# Substitutions in a nanobody against a Triparma heme-binding protein

Target, the heme-binding protein from Triparma: MTLLRSALSAINRITSLQTSKNYPPISIHILSPSGHTLASATQDNCPPLLYPKYALSKAKVAVGLGISSRKFSQKYISTSTSPNPAKISQMNNMAMLGDLACFPGGVVVRNSDNEIIAGIGVSGASGDQDEELASAGALEFTNSHNTPSSFGRPLQNWGQGVGNKNKDSLYP

Starting nanobody (VHH), numbered sequentially along the chain: QVQLQESGGGLVQAGGSLRLSCAASGNDFTLPIMGWYRQAPGKEREFVAGILFTTPRYADSVKGRFTISRDNAKNTVYLQMNSLKPEDTAVYYCAAGDDVNGYDYWGQGTQVTVSS

The two are predicted to dock like this:
């Protein structure tokens, strides 16, 4: 399965879920690890101009920083009630130079080896709704791209994927 | 830091029902993923059910019998367990994660025992 076919499959899953949940219309952007656009889509009646751009900016956070745009917001913007001035200046420079979004809706797509294989950004609904849709897309992308068979552990299936660092409680 | 506390476990006869609850605290945003794992004596911990924001997923062994749901106002996830079988006997653990890539936080567990 090519990255492009996985991206198209993810878009189909995202738009299907958006419709079944009756969320506001959205824009989707999916980037390769190198930052090339794999696919993008904008639903009818999604407000023009800004939401496609926000979807792209959220995907840029995912592939460029390796974190969700929710984490980016938490790390640099939403937890700055007593800010370090140098960190604030750095956040401003990154936002201006990188055109990076600090709102939920951008997620990292990882393979079974925890490598980044894409970034997905969604805009048009609430932050939680955007991220829900993007996350569903990430799961679909991973499932369609990976061919997990004999490695024993389920791949990046959110219901079965756990970090190795979170399993220490079973082994005293 | 996020903390999870389970409740609702207990002893029930086969064919009966239980509802587990897991209250989260310490999170600033809605937790994207919450779910339930279980561990029977002498077995590995196994996935039971998860919910990605509002979208549920189930292990095949519980599909149609268990229902996961959440109440974001109460910061709580629920597992409604119907048509319980002796093989459902286990310690049930609540889990949650900061994104779709995995579960980062775990509860202490609650015992569910299904008698014949």
């Amino acid at each position: 399965m090519t990255l492009l076919r996985s991206a198209l499959s993810a878009i189909n899953r995202i738009t299907s879920l958006q419709t079944s949940k009756n969320y506001p219309p959205i824009s989707i952007h999916i980037l390769s690890p190198s930052g090339h656009t794999l696919a993008s889509a904008t639903q009818d009646n999604c407000p023009p101009l800004l939401y496609p751009k926000y979807a792209l900016s959220k995907a840029k956070v995912a592939v460029g920083l390796g974190i969700s745009s929710r984490k980016f917001s938490q790390k640099y913007i939403s937890t700055s009630t007593s800010p370090n001035p140098a960190k604030i200046s750095q956040m401003n420079n990154m936002a201006m130079l990188g055109d990076l979004a600090c709102f939920p809706g951008g997620v990292v797509v990882r393979n079974s080896d925890n490598e980044i294989i894409a970034g997905i950004g969604v805009s048009g609904a609430s932050g939680d709704q955007d991220e829900e849709l993007a996350s569903a897309g990430a799961l679909e992308f991973t499932n369609s791209h990976n061919t997990p068979s004999s490695f024993g552990r389920p791949l990046q299936n959110w219901g079965q994927g756990v970090g190795n660092k979170n399993k220490d409680s079973l082994y005293p | 830091q996020v903390q999870l506390q389970e409740s609702g476990g207990g002893l029930v006869q086969a064919g009966g029902s239980l509802r587990l609850s897991c209250a989260a605290s310490g999170n600033d945003f809605t937790l994207p993923i919450m779910g339930w794992y279980r561990q029977a004596p002498g077995k590995e911990r196994e996935f039971v059910a998860g919910i990605l924001f509002t979208t549920p997923r189930y292990a095949d062994s519980v599909k149609g019998r268990f229902t996961i749901s959440r109440d974001n106002a109460k910061n709580t996830v629920y597992l409604q367990m119907n048509s319980l079988k002796p093989e459902d006997t286990a310690v049930y653990y609540c889990a949650a994660g900061d994104d779709v890539n995995g579960y980062d936080y775990w509860g202490q567990g609650t015992q569910v025992t299904v008698s014949s």

All structures and binding outcomes here are computational predictions, and none has been measured.

## CDR2 and CDR3

The first trial is Pro56→Ala/Asp99→Glu, in the nanobody's CDR2 and CDR3 respectively. Neither original residue holds a steady contact with the target. The pair is predicted to be severely damaging, and no reliable bound pose emerges. Both substitutions could alter loop shape, but this trial cannot separate them. The starting sequence remains the working design.

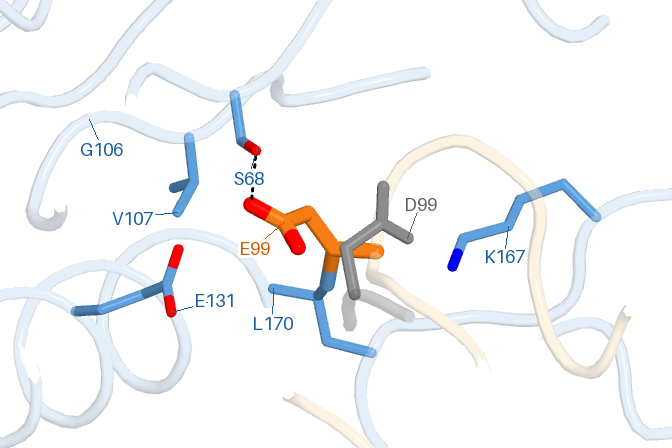
Asp99→Glu near target Glu131 and Lys167, with the old side chain in gray, the new one in orange and target residues in blue. Throughout, dashed lines are the polar contacts of just the one model drawn; some don't hold up in repeat predictions, and the text doesn't count them.

Arg57→Tyr replaces a CDR2 residue that also lacks a steady partner. The result is a predicted gain, and Tyr57 enters the working design. The tyrosine packs against the target's Leu139, while the pose shifts and binder Phe29 loosens from target Gln74. An aromatic ring probably suits this hydrophobic spot better than a flexible, charged arginine.

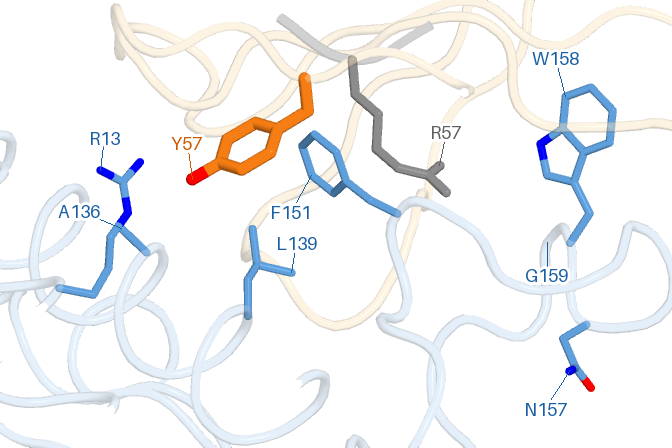
Arg57→Tyr with target Arg13, Leu139 and Phe151.

Next comes Leu52→Phe in CDR2, where the leucine rests on Ser135 and Ala136 of a target helix. A large loss is predicted, with no dependable pose. Those small target residues let the binder come close to the helix, which may leave too little room for a rigid ring.

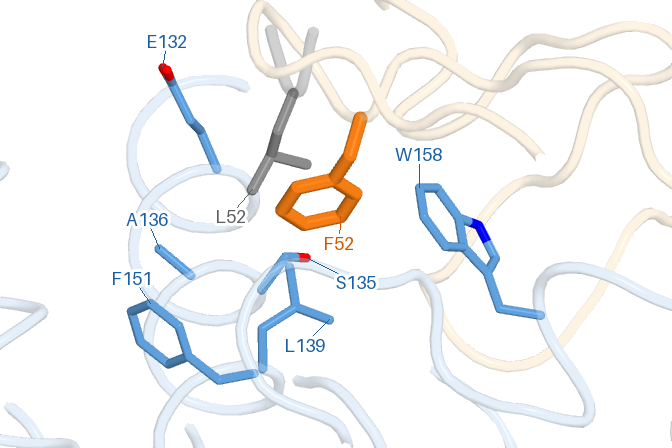
Leu52→Phe with target Ser135, Ala136 and Leu139.

Asp99→Glu is now tried alone, with the aspartate still making no steady contact. It is predicted to be very damaging, and the complex cannot be modelled with confidence. One extra methylene is therefore enough for a loss, even with the charge preserved. The contacts do not explain this, though the shorter side chain may help shape CDR3.

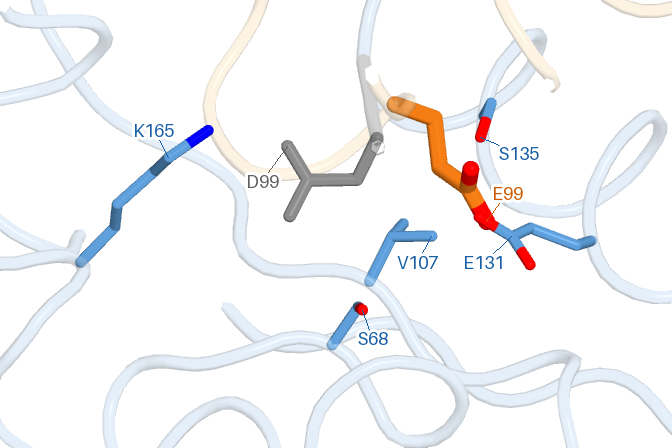
Asp99→Glu overlaid on the earlier pose, near target Val107, Glu131 and Lys165.

Phe53→Ser removes a CDR2 ring that lies across the target's helical Asp128, Glu131 and Glu132. The prediction is a large loss, without a convincing pose. Acidic side chains have carbon stems that a ring can pack against, and serine is probably too small to cover them.

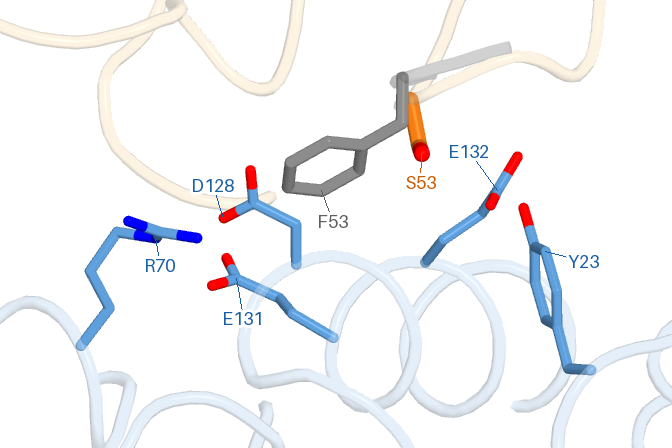
Phe53→Ser overlaid on the earlier pose, with target Asp128, Glu131 and Glu132.

## The loops around target Glu132 and Ser135

Phe29→Tyr/Thr54→Ser changes CDR1 and CDR2 together. Phe29 only grazes target Gln74, while Thr54 hydrogen-bonds to target Lys21 and Glu132 through both backbone and side chain. The combination is predicted to be advantageous, and both substitutions are carried forward. Ser54 keeps those bonds, and Tyr29 lightly touches target Arg70 and Gln74. The pose shifts, and binder Asn101 gains a hydrogen bond to the backbone of target Arg110. The benefit may come from this reseating, but neither substitution can be credited alone.

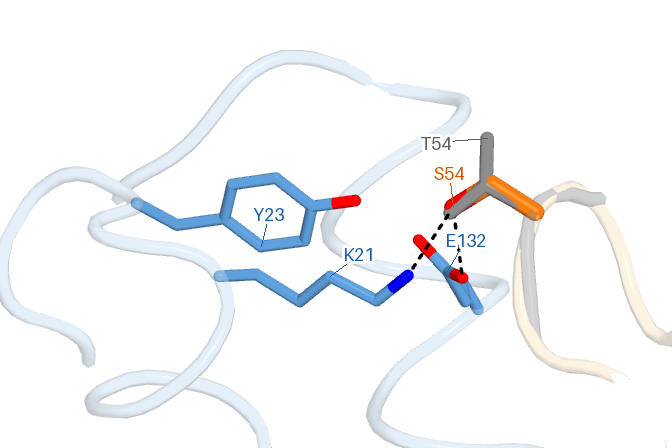
Thr54→Ser with target Lys21, Tyr23 and Glu132.

Leu52→Tyr returns to the leucine packed on target Ser135 and Ala136. This is predicted to be strongly damaging, and no trustworthy pose is found. Tyrosine adds a hydroxyl to the phenylalanine ring, so it likely meets the same shortage of space.

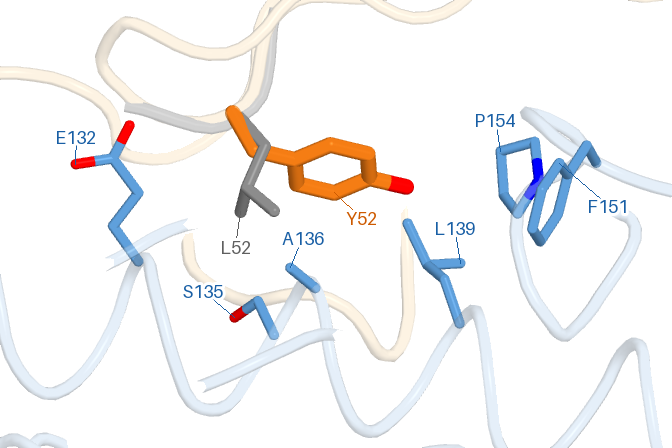
Leu52→Tyr with target Ser135, Ala136 and Phe151.

In CDR3, Val100→Asp replaces a side chain that packs on target Ser135 and Leu139. A large predicted loss follows, with the binding mode left unresolved. A carboxylate against leucine would give up water without gaining a compensating partner, which suggests that this position needs a nonpolar residue.

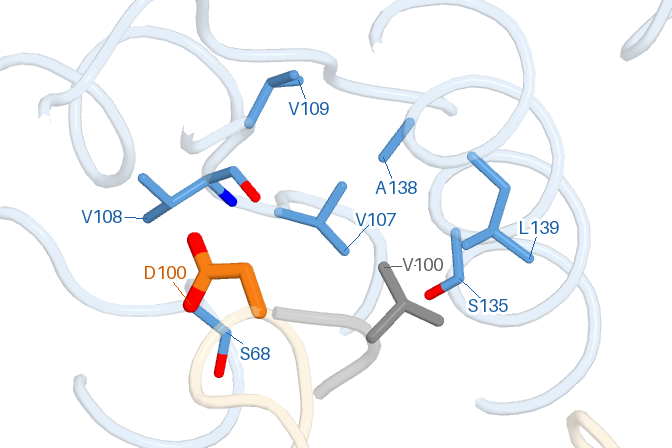
Val100→Asp overlaid on the earlier pose, with target Val107, Ser135 and Leu139.

Ile33→Gly/Phe53→Tyr alters two packing residues: Ile33 in CDR1 sits on target Phe151, and Phe53 covers target Asp128, Glu131 and Glu132. Together they are predicted to be very damaging. Tyr53 keeps its packing and adds hydrogen bonds to target Arg70 and Glu131, but Gly33 only brushes target Trp158.

In the shifted pose, binder Leu52 trades target Ala136 for Trp158, and binder Val100 gains packing on target Val107 and Glu131. Binder Tyr57 loses a hydrogen bond it had been making to target Arg13, and binder Asp98 stops packing on target Lys71. Removing the isoleucine may leave a gap, though either substitution could be responsible. New hydrogen bonds do not guarantee a better design.

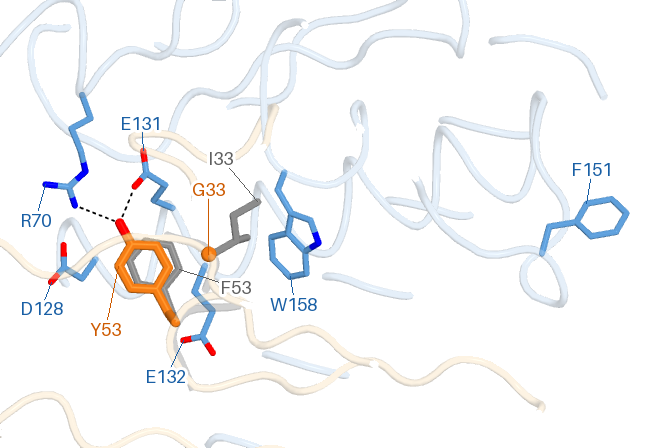
Ile33→Gly/Phe53→Tyr with target Arg70, Glu131, Phe151 and Trp158.

Ser54→Gly removes the side chain from the residue bonded to target Lys21 and Glu132. The predicted loss is large. Glycine makes only faint contact with either, and as the pose moves, binder Thr55 loses its backbone bond to target Glu132 and binder Asp98 its salt bridge with target Lys71. The hydroxyl shared by serine and threonine seems to anchor this turn, and glycine's flexibility may loosen it further.

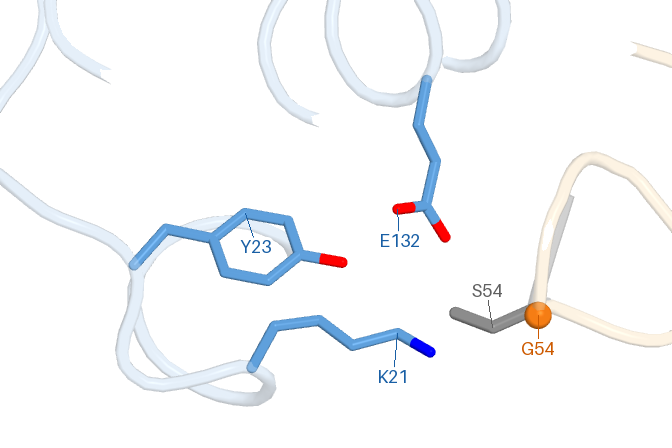
Ser54→Gly with target Lys21, Tyr23 and Glu132.

Leu52→Trp puts the largest side chain where leucine meets target Ser135 and Ala136. It is predicted to be severely damaging and yields no reliable pose. Crowding against the helix is again the likely cause.

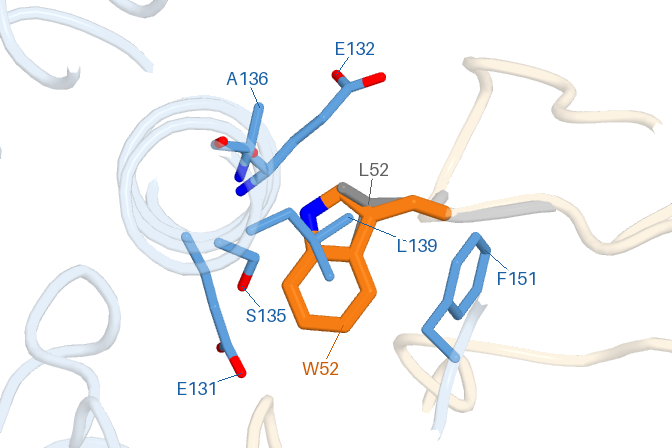
Leu52→Trp overlaid on the earlier pose, with target Ser135, Ala136 and Leu139.

Leu52→Phe is repeated, now with Tyr29 and Ser54 present and the leucine still on target Ser135 and Ala136. Once more the prediction is a large loss with an uncertain pose. All three aromatic replacements fare alike, consistent with a space that fits leucine but not a ring.

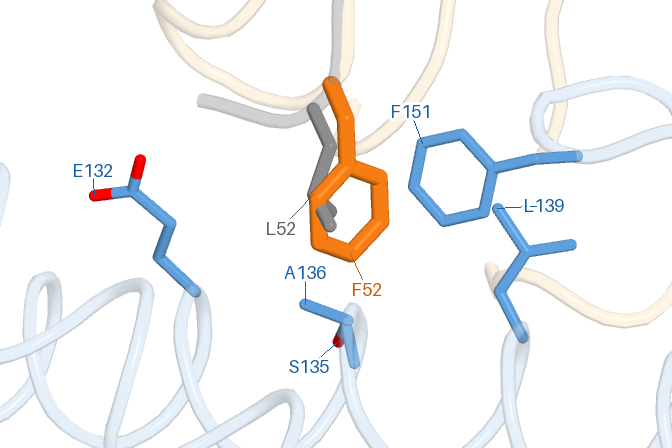
Leu52→Phe with target Glu132, Ser135 and Ala136.

## Contacts near target Phe151

Phe53→Asn/Tyr103→Val removes two rings. Phe53 lies on target Asp128, Glu131 and Glu132, while Tyr103 in CDR3 just reaches target Phe151. The pair is predicted to be heavily damaging, leaving no well-defined complex. The earlier serine result makes lost packing at position 53 a plausible cause, but the valine may also contribute.

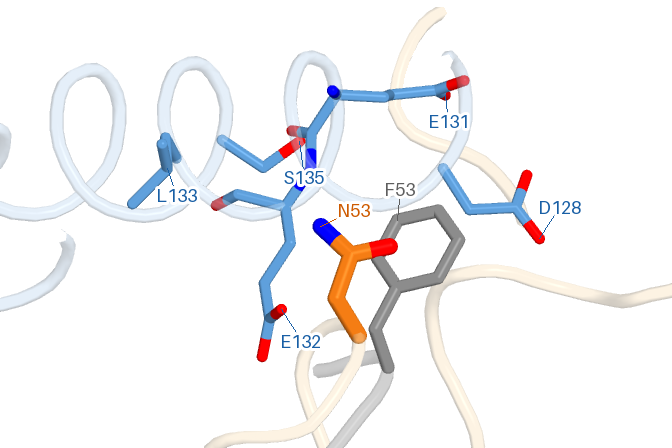
Phe53→Asn overlaid on the earlier pose, with target Asp128, Glu131 and Glu132.

Thr55→Tyr/Tyr57→Ser moves a ring along CDR2. Thr55 bonds to target Glu132 through backbone and side chain, and Tyr57 bonds to target Arg13 while packing on Leu139 and Phe151. The outcome is a large predicted loss, with no credible pose. Tyrosine may be too long to reproduce the threonine's bond, and serine too short to reach the hydrophobic patch, but their effects are not separated.

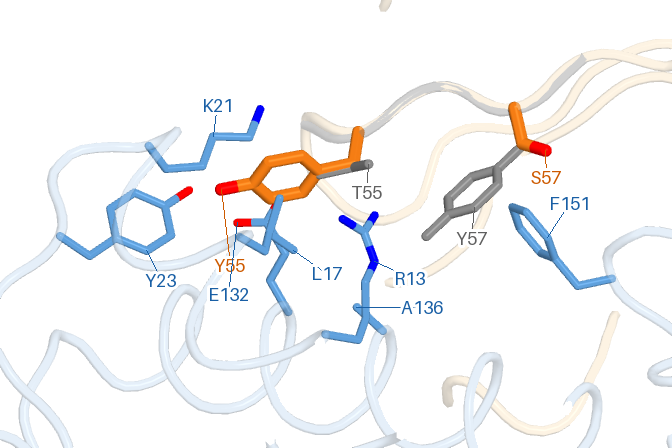
Thr55→Tyr/Tyr57→Ser overlaid on the earlier pose, with target Arg13, Glu132 and Phe151.

Tyr103→Trp enlarges the CDR3 ring that lightly touches target Phe151. It is predicted to be advantageous and joins the working design. The tryptophan makes only slight contact, now with target Trp158, so direct contacts do not account for the gain. The larger ring might support the CDR3 conformation.

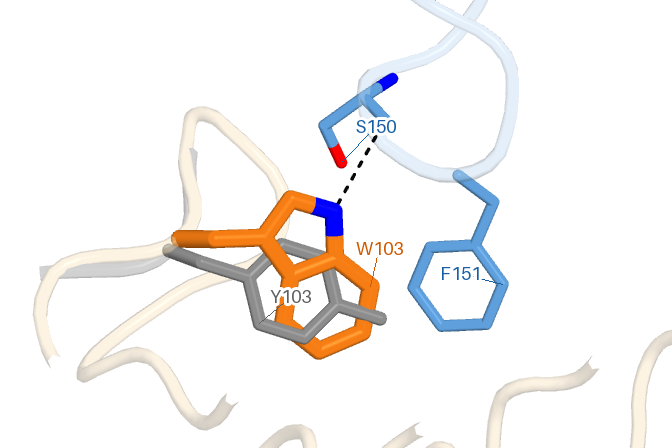
Tyr103→Trp with target Ser150 and Phe151.

## The aspartates of CDR3

Asp98→Trp replaces a residue that by now only skims target Lys71 and Glu131. The substitution is predicted to be tolerated, with no clear change, so the working design keeps Asp98. The pose shifts and the tryptophan grazes target Glu131. This position probably lies at the rim, where bulk finds room but little to pack against.

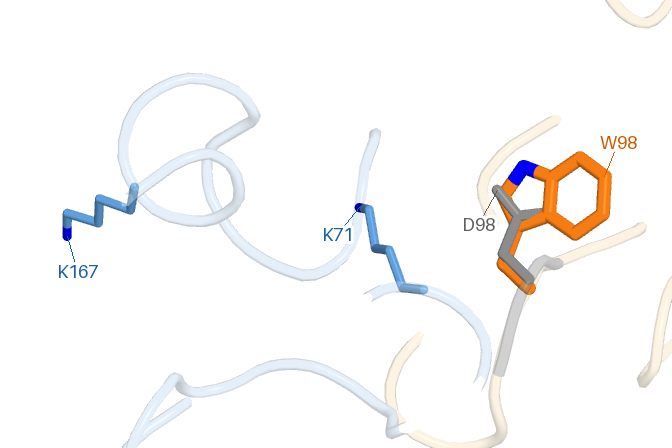
Asp98→Trp with target Lys71 and Lys167.

Asp104→Asn neutralizes a residue that forms a salt bridge with target Lys167. A large loss is predicted. The pose changes, and asparagine finds no steady partner. Because the two side chains are nearly the same size, the negative charge is probably what matters.

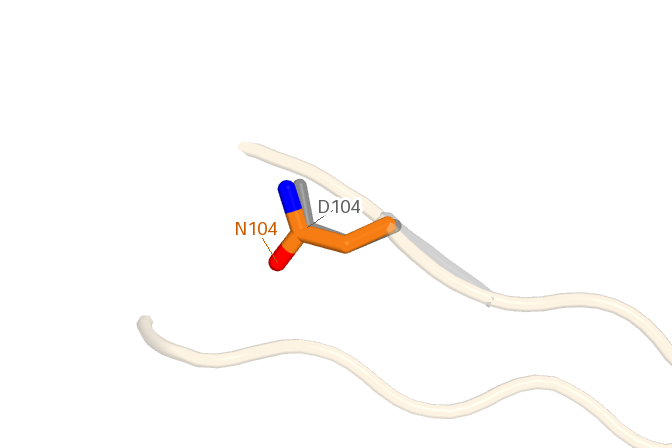
Asp104→Asn, with the earlier binder laid onto the new pose and no target residue close enough to draw.

## What this target wants from a binder

The best design carries Phe29→Tyr/Thr54→Ser/Arg57→Tyr/Tyr103→Trp, with a confidently modelled interface and a large predicted gain over the start.

Final sequence: QVQLQESGGGLVQAGGSLRLSCAASGNDYTLPIMGWYRQAPGKEREFVAGILFSTPYYADSVKGRFTISRDNAKNTVYLQMNSLKPEDTAVYYCAAGDDVNGWDYWGQGTQVTVSS

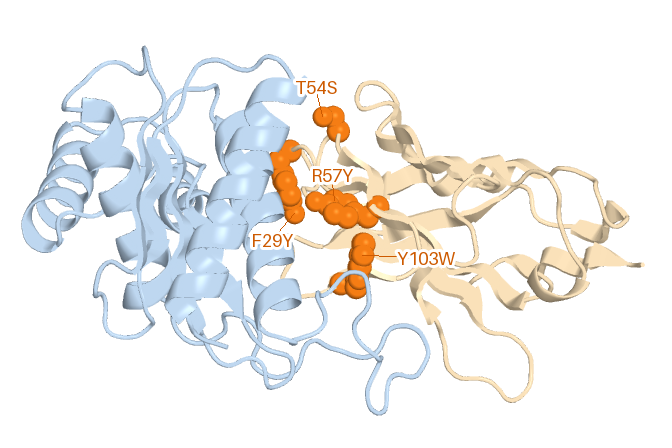
The final complex, with the target in pale blue, the nanobody in pale orange and the substituted side chains as orange spheres.

The predictions favor a close fit to the target helix running through Asp128 to Leu139. In the binder, that means leucine at 52 against target Ser135 and Ala136, a ring at 53 across the acidic side chains, and nonpolar valine at 100 beside target Leu139. Small hydroxyl residues at 54 and 55 bond to target Glu132, with 54 also holding Lys21. Tyrosine at 57 both packs on target Leu139 and Phe151 and bonds to Arg13.

In CDR3, the predictions favor a negative charge at 104 for target Lys167, along with aspartate at 99 and tryptophan at 103 for reasons the contacts leave open. Binder Asn101 bonds to the backbone of target Val108 and packs on Arg110, while framework Tyr37 and Arg45 meet target Leu155 and Phe47 meets target Gly152, though none of these was varied.

The predictions argue against aromatics at 52, serine at 53, glycine at 54, glutamate at 99, aspartate at 100 and losing the charge at 104.